Side-chain choices for a minibinder against a bacterial DUF3811 protein

The binder covers a largely basic, polar surface of a bacterial DUF3811 domain-containing protein, made up of the N-terminal segment, neighbouring helical faces and a connecting loop. The binder is a 90-residue miniprotein that meets this surface with its third and fourth helices. All structures and outcomes here are computed, so verdicts on binding describe predicted interface quality and rest on no experiment.

Target sequence: MKDLTEAEKAEITQLLQKAQANADHTLTNGERNKIREEGRLKIAADRAKAAKAASALAREKAKERAKNQASPDTFSWSDSVSNKFRSKR

Starting binder: SSGRLERLTRRIIRLAERVAASLSLRDMRRLEELVDQFIRAAKKAVDPKRHVDRVRKALNKLMDAVEDKDDRIAARVNRLLNKLDAAFPA

Predicted complex (target, then binder):
């Protein structure tokens, strides 16, 4: 996980700080490493969710763009009408 | 309350800060040696807890600083933290 953003690094740091503040002892290295691993797994899951959402949005935008190209707007209907009558059957 | 423990603790804190800045394996090896000396001295001490907590805190801070920057340094810091935990269970 060498490519964490600054916000993602801060999230893991906050998890460690919160866990230490709530503990009645200085956390062991094993406990800290578990928190880091859980934070990295959450970040990976959040990245996957965002990628899925971005892909779905890109498909919707492409679908909307294709629909708009098939249906001429009011400004271009006169040009579109002329061109359509020139089409062959 | 050994003056030697206090001197070792302060040297470990300063050297840990230097390792975080330099990412130097030479400085890391020196840190490892100093922590070994600290553990031996702390095991002979009457009440090492305050010094052990300070050293653990310094090594935790170092781990946070290097974990995403240098895998070899991070692995060595991880081993030092495990060694400290083994010597002085929480």
């Amino acid at each position: 996980m060498k490519d964490l953003t600054e916000a993602e690094k801060a999230e893991i740091t906050q998890l460690l700080q919160k866990a230490q503040a709530n503990a009645d002892h200085t956390l062991t290295n094993g406990e800290r490493n578990k928190i880091r691993e859980e934070g990295r797994l959450k970040i990976a899951a959040d990245r996957a969710k965002a990628a899925k959402a971005a892909s779905a949005l890109a498909r919707e935008k492409a679908k909307e763009r294709a629909k708009n190209q098939a249906s001429p707007d009011t400004f271009s209907w006169s040009d579109s009408v002329s061109n359509k009558f020139r089409s062959k059957r | 309350s050994s003056g030697r423990l206090e001197r070792l603790t302060r040297r470990i804190i300063r050297l840990a800060e230097r390792v975080a800045a330099s990412l130097s394996l030479r400085d890391m090896r020196r840190l490892e040696e100093l922590v070994d000396q600290f553990i031996r001295a702390a095991k002979k001490a009457v009440d090492p807890k305050r010094h052990v907590d300070r050293v653990r805190k310094a090594l935790n801070k170092l781990m946070d600083a290097v974990e995403d920057k240098d895998d070899r340094i991070a692995a060595r810091v991880n081993r030092l933290l495990n060694k400290l935990d083994a010597a002085f269970p929480a």

At the start, binder helix 3 sets Asn60, Asp64 and Glu67 against target Arg32, Arg36 and Arg40, with Asp68 beside target Lys9. Helix 4 gathers Asn78, Leu81, Asn82 and Asp85 around target Asn29. Every mutation is in the binder, and each mutant is made from and compared with the incumbent, the best design so far.

Asp64→Lys is predicted to impair binding severely. The aspartate forms salt bridges with target Arg32 and Arg36, and with lysine there the binder has no reliable placement. Putting a positive charge beside those arginines probably turns attraction into repulsion.

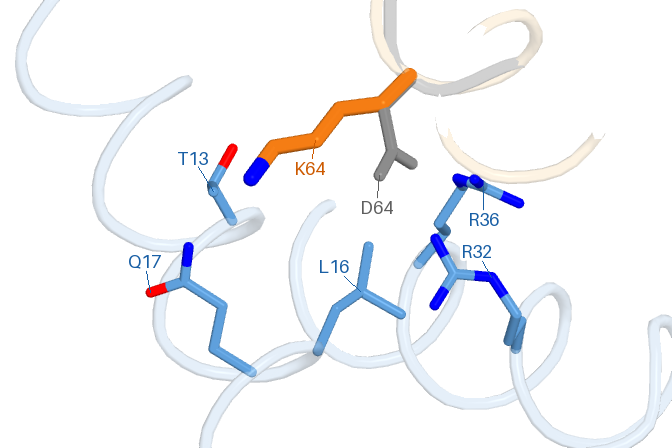
Asp64→Lys laid onto the earlier pose near target Arg32 and Arg36, with the old side chain gray, the new one orange and target residues blue. Dashes in these pictures mark polar contacts in a single prediction; the text counts only contacts that most of the models share.

Glu67→Tyr is predicted to improve binding and becomes the incumbent. Glutamate lies against target Arg36 and pairs with Arg40. Tyrosine gives up the salt bridge but touches both arginines and reaches target Leu4 and Ile12. The backbones of binder Asp64 and Ala65 also gain hydrogen bonds to target Lys9, and that of Asp68 bonds to the backbone of target Asp3. An aromatic ring seems well suited to a patch where aliphatic side chains meet arginines.

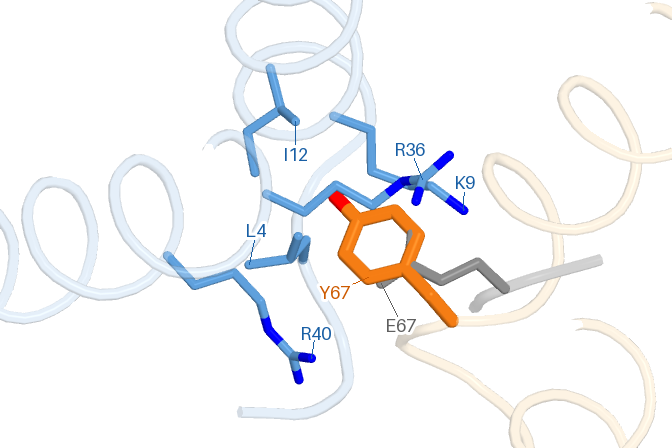
Glu67→Tyr with target Leu4, Lys9, Ile12, Arg36 and Arg40.

Asp68→Ser leaves predicted binding about the same, so the incumbent stays. Aspartate has a salt bridge to target Lys9 and hydrogen bonds to the backbone of Asp3 and Leu4. Serine still touches Leu4 and Lys9 but bonds to the backbone of target Met1, while binder residues 64 and 65 lose their bonds to Lys9. The charge at 68 appears dispensable, perhaps because the new contacts compensate.

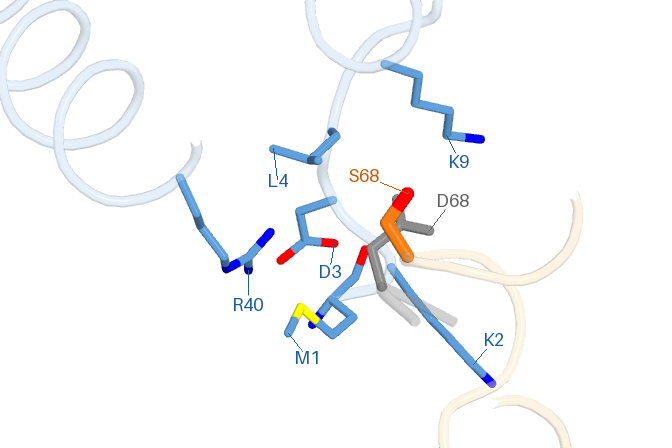
Asp68→Ser beside target Met1, Asp3, Leu4 and Lys9.

Asn60→Asp is inferior by the score. Asparagine hydrogen-bonds to target Arg32, whereas aspartate makes salt bridges to Arg32 and Arg36. That looks attractive locally, but binder Asp68 and Asp85 lose hydrogen bonds to the target backbone at Leu4 and Asn29. Another acid on arginines already paired with binder Asp64 may add too little to cover those losses.

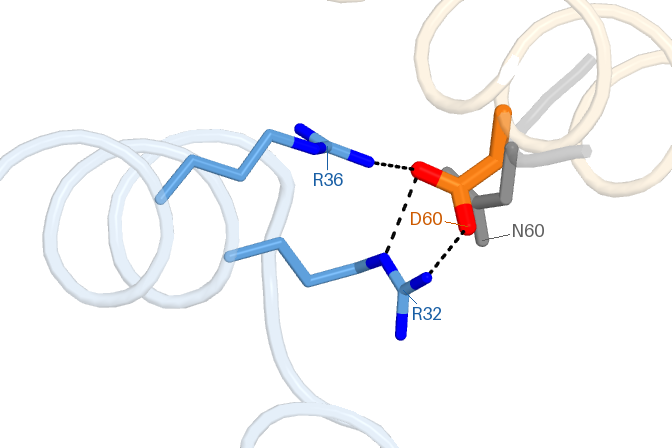
Asn60→Asp facing target Arg32 and Arg36.

With Leu81→Arg, predicted binding diminishes sharply. Leucine rests against target Asn29, and the arginine mutant cannot be placed with confidence. A long cationic side chain plausibly suffers from both crowding and the target's nearby positive charges.

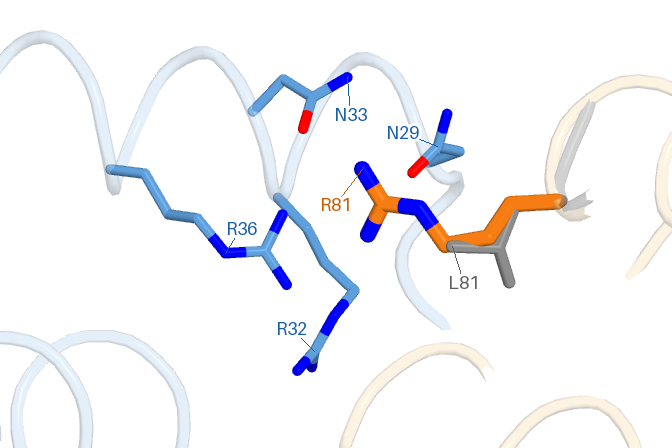
Leu81→Arg laid onto the earlier pose, with target Asn29, Arg32, Asn33 and Arg36.

Asn82→Gln is far inferior by the score. The asparagine hydrogen-bonds to target Asn29, and although glutamine offers the same amide, no dependable complex emerges. The extra methylene may carry that amide past the position the bond requires.

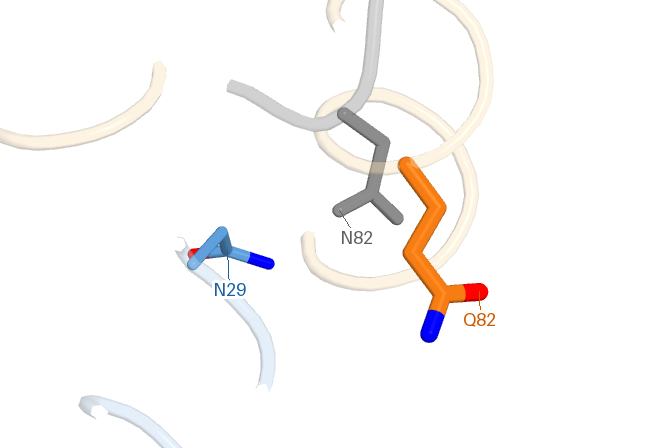
Asn82→Gln next to target Asn29.

Leu81→Met is predicted to impair binding greatly. Methionine touches target Asn29 as leucine does, but binder Asp85 loses its bond to that residue's backbone, and binder residues 64 and 65 lose theirs to target Lys9. A new bond from binder Asn60 to target Arg36 does not make up the difference. The longer side chain may disturb how the helices sit.

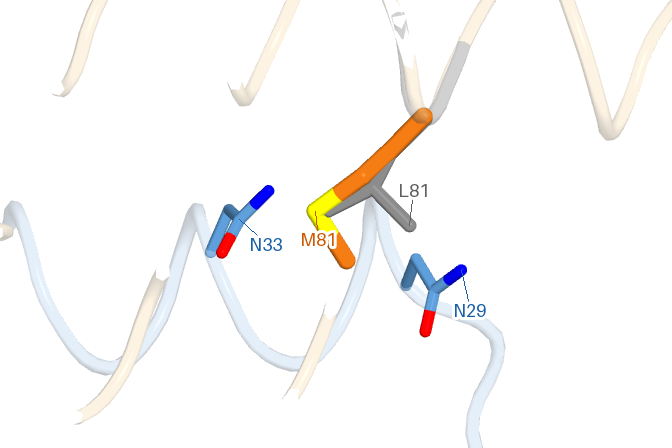
Leu81→Met near target Asn29 and Asn33, with the old binder laid onto the new pose.

The Leu81→His mutant is much inferior by the score. Histidine also contacts target Asn29, but the binder shifts. It gains contacts with target loop residues Thr26 and Leu27, while losing its backbone bonds to target Lys9 and the contact between Tyr67 and target Leu4. The rigid ring seems to be accommodated at the expense of the other end of the interface.

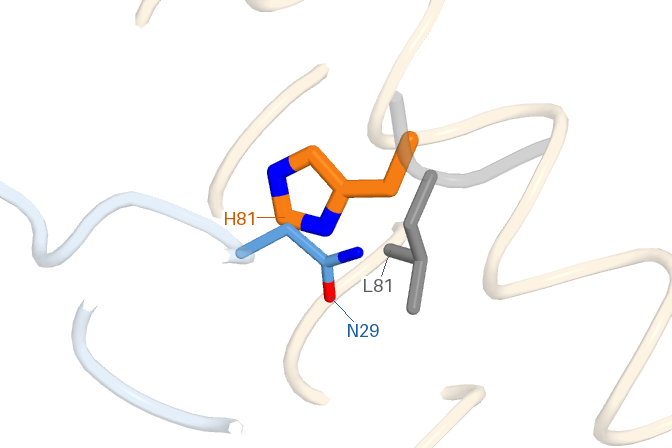
Leu81→His against target Asn29.

Ala65→Tyr is predicted to diminish binding. Both residues hydrogen-bond to target Lys9 through the backbone, and the ring picks up no new partner. The contacts do not explain the decline.

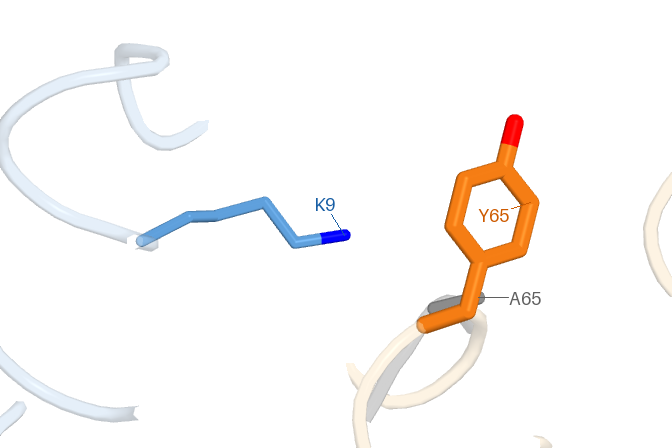
Ala65→Tyr with target Lys9.

For Asp64→Thr, the prediction is heavily impaired binding. The aspartate's salt bridges to target Arg32 and Arg36 are impossible for threonine, and the binder finds no convincing orientation. Since a neutral residue fares badly just as lysine does, the carboxylate itself probably matters.

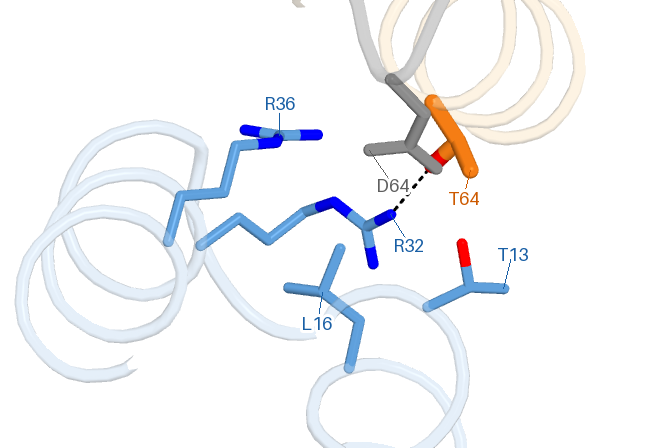
Asp64→Thr among target Thr13, Leu16, Arg32 and Arg36.

Asp71→Glu is about level with the incumbent by the score and is not kept. Aspartate forms a salt bridge with target Lys2, while glutamate has no lasting partner. Elsewhere, binder Asp85 gains contact with target Thr28 and Asp68 loses its bond to target Leu4. The Lys2 pairing seems to contribute little.

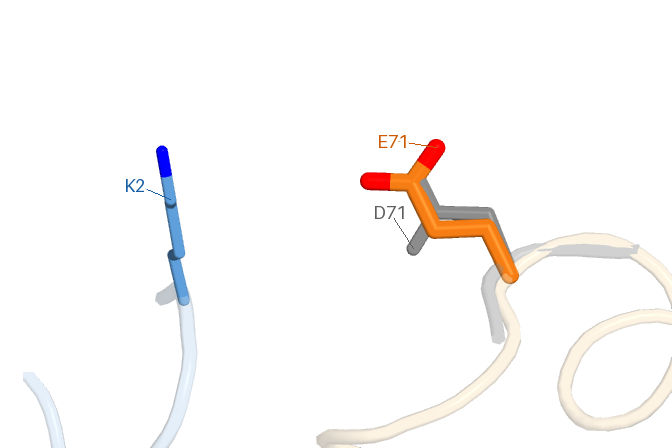
Asp71→Glu near target Lys2.

Asn60→Tyr makes little difference to predicted binding, and the incumbent keeps its asparagine. Tyrosine gives up the hydrogen bond to target Arg32 but still lies against it, touches target Asn29, and bonds to the target backbone at Leu27 and Asn29. Meanwhile binder Asp64 loses its backbone bond to target Lys9, and binder Asp68 loses its bonds to target Asp3 and Leu4. The gains and losses may roughly cancel.

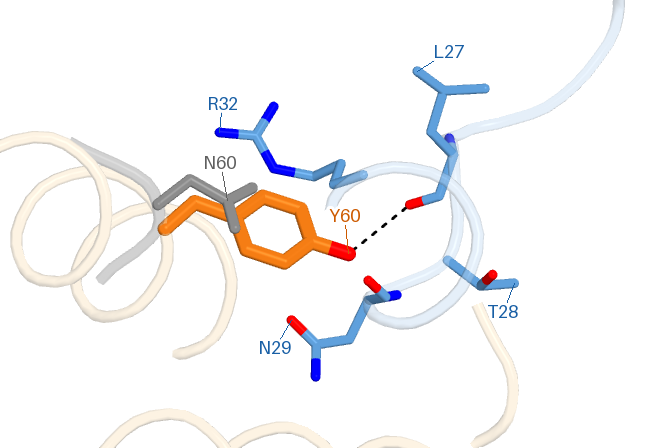
Asn60→Tyr with target Leu27, Thr28, Asn29 and Arg32.

Asp71→Pro is predicted to impair binding. The link to target Lys2 disappears, along with the binder's backbone hydrogen bonds to target Lys9 and Asp3. Because glutamate drops the same salt bridge without penalty, the likelier cause is proline's constrained backbone disturbing the adjacent end of helix 3.

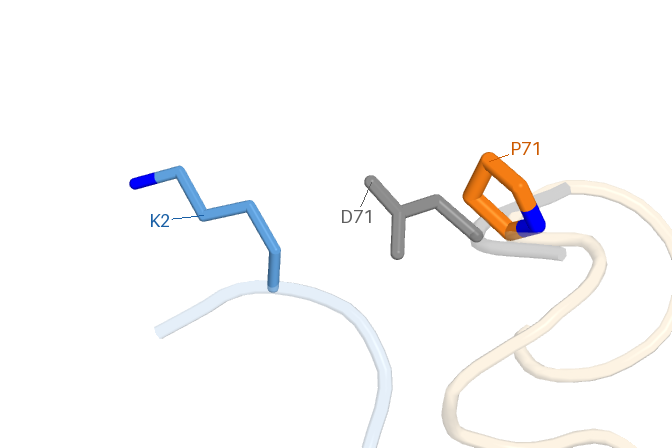
Asp71→Pro and target Lys2.

Asp68→Phe is predicted to boost binding and joins Tyr67 in the incumbent. Phenylalanine surrenders the salt bridge to target Lys9 and the bonds to the target backbone, but stays against Leu4 and Lys9 and extends to Ile12. Binder residues 64 and 65 also lose their bonds to Lys9, so those are evidently not essential. With serine making no difference here, the gain probably comes from covering nonpolar surface more than from removing the charge.

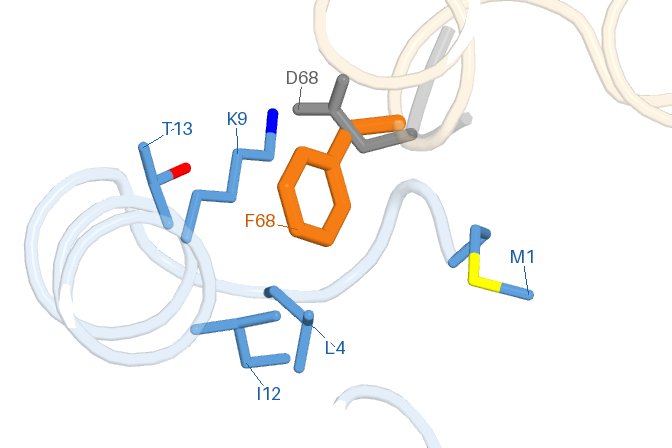
Asp68→Phe among target Met1, Leu4, Lys9 and Ile12, with the old binder laid onto the new pose.

Asp36→Asn is essentially neutral by the score and is not carried forward. This position lies on binder helix 2, and neither residue makes a lasting contact with the target, which presumably explains why losing the charge has so little effect.

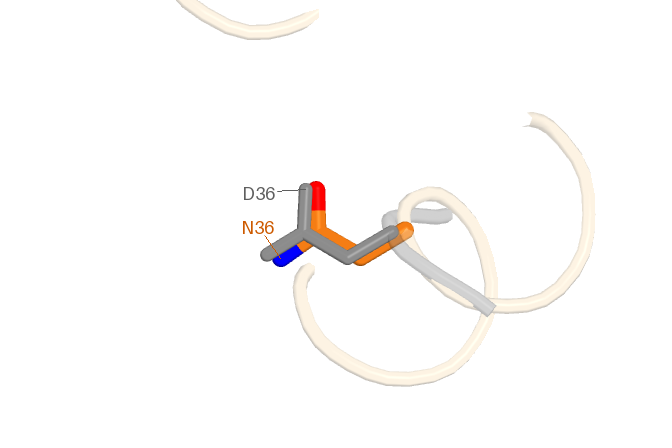
Asp36→Asn, with no target residue close enough to be drawn.

Leu81→Gly is superior by the score and becomes the incumbent, retaining Tyr67 and Phe68. Where leucine presses against target Asn29, glycine only grazes it. In exchange, binder Arg56 gains contacts with target Thr26 and Thr28, and binder Lys57 reaches Thr26. Glycine usually costs a helix some stability, but here removing the side chain may let the binder settle closer to the target loop. A shortage of room would also fit the poor results with arginine, methionine and histidine.

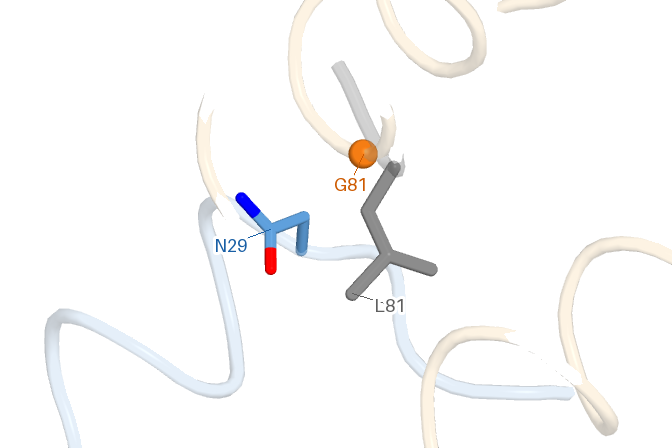
Leu81→Gly beside target Asn29.

Asn60→Phe is predicted to diminish binding drastically, so the incumbent stands. In this design asparagine hydrogen-bonds to the backbone of target Leu27 and, through its own backbone, to target Arg32. Phenylalanine touches target Leu27, Thr28, Asn29 and Arg32 but makes neither bond, and binder Arg56 loses contact with Thr28. The tolerated tyrosine does bond to the target backbone, which suggests that this position needs a hydrogen-bond donor, something aspartate also lacks. The two rings are tested on different incumbents, however, so the comparison does not isolate the hydroxyl.

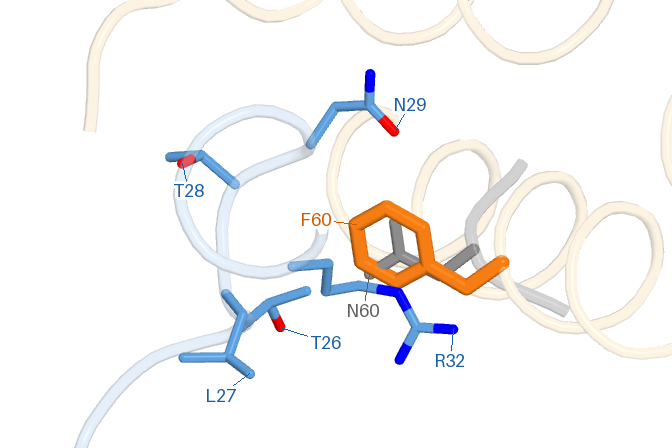
Asn60→Phe with target Thr26, Leu27, Thr28, Asn29 and Arg32.

The best design overall is Glu67→Tyr + Asp68→Phe + Leu81→Gly. It is far superior to the starting binder by the score, and its interface is predicted with confidence.

Final binder: SSGRLERLTRRIIRLAERVAASLSLRDMRRLEELVDQFIRAAKKAVDPKRHVDRVRKALNKLMDAVYFKDDRIAARVNRLGNKLDAAFPA

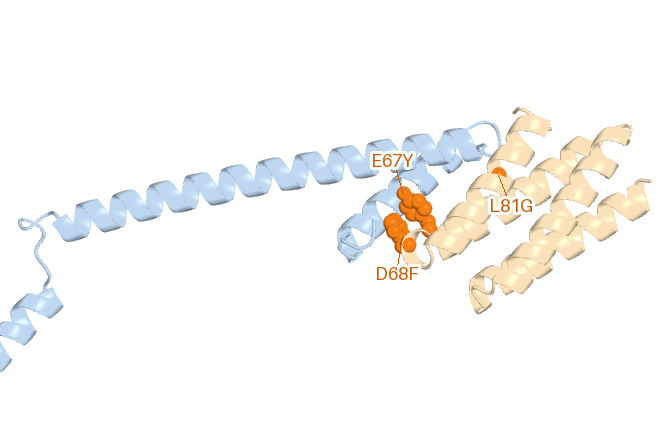
The whole final complex, with the target pale blue, the binder pale orange and the side chains that differ from the start shown as orange spheres.

Against this target, the predictions favor a charged anchor with aromatic packing on one side and precise hydrogen bonds on the other. The anchor is binder Asp64, paired with target Arg32 and Arg36. Binder positions 67 and 68 do best with aromatic rings, which together cover target Met1, Leu4, Lys9, Ile12 and Arg36. Position 60 seems to need a neutral side chain that can donate a hydrogen bond. Around target Asn29, the predictions favor asparagine at binder position 82 and minimal bulk at 81. Binder Asn78 and Asp85 also bond there, though no mutant tests them.

The changes to avoid, by the same predictions, are removing the acid at binder position 64, lengthening the amide at 82, putting a long or bulky residue at 81, and using aspartate or phenylalanine at 60, tyrosine at 65 or proline at 71. Although the target surface is basic, the modelled interface does not reward every salt bridge, and at 67 and 68 it prefers nonpolar coverage.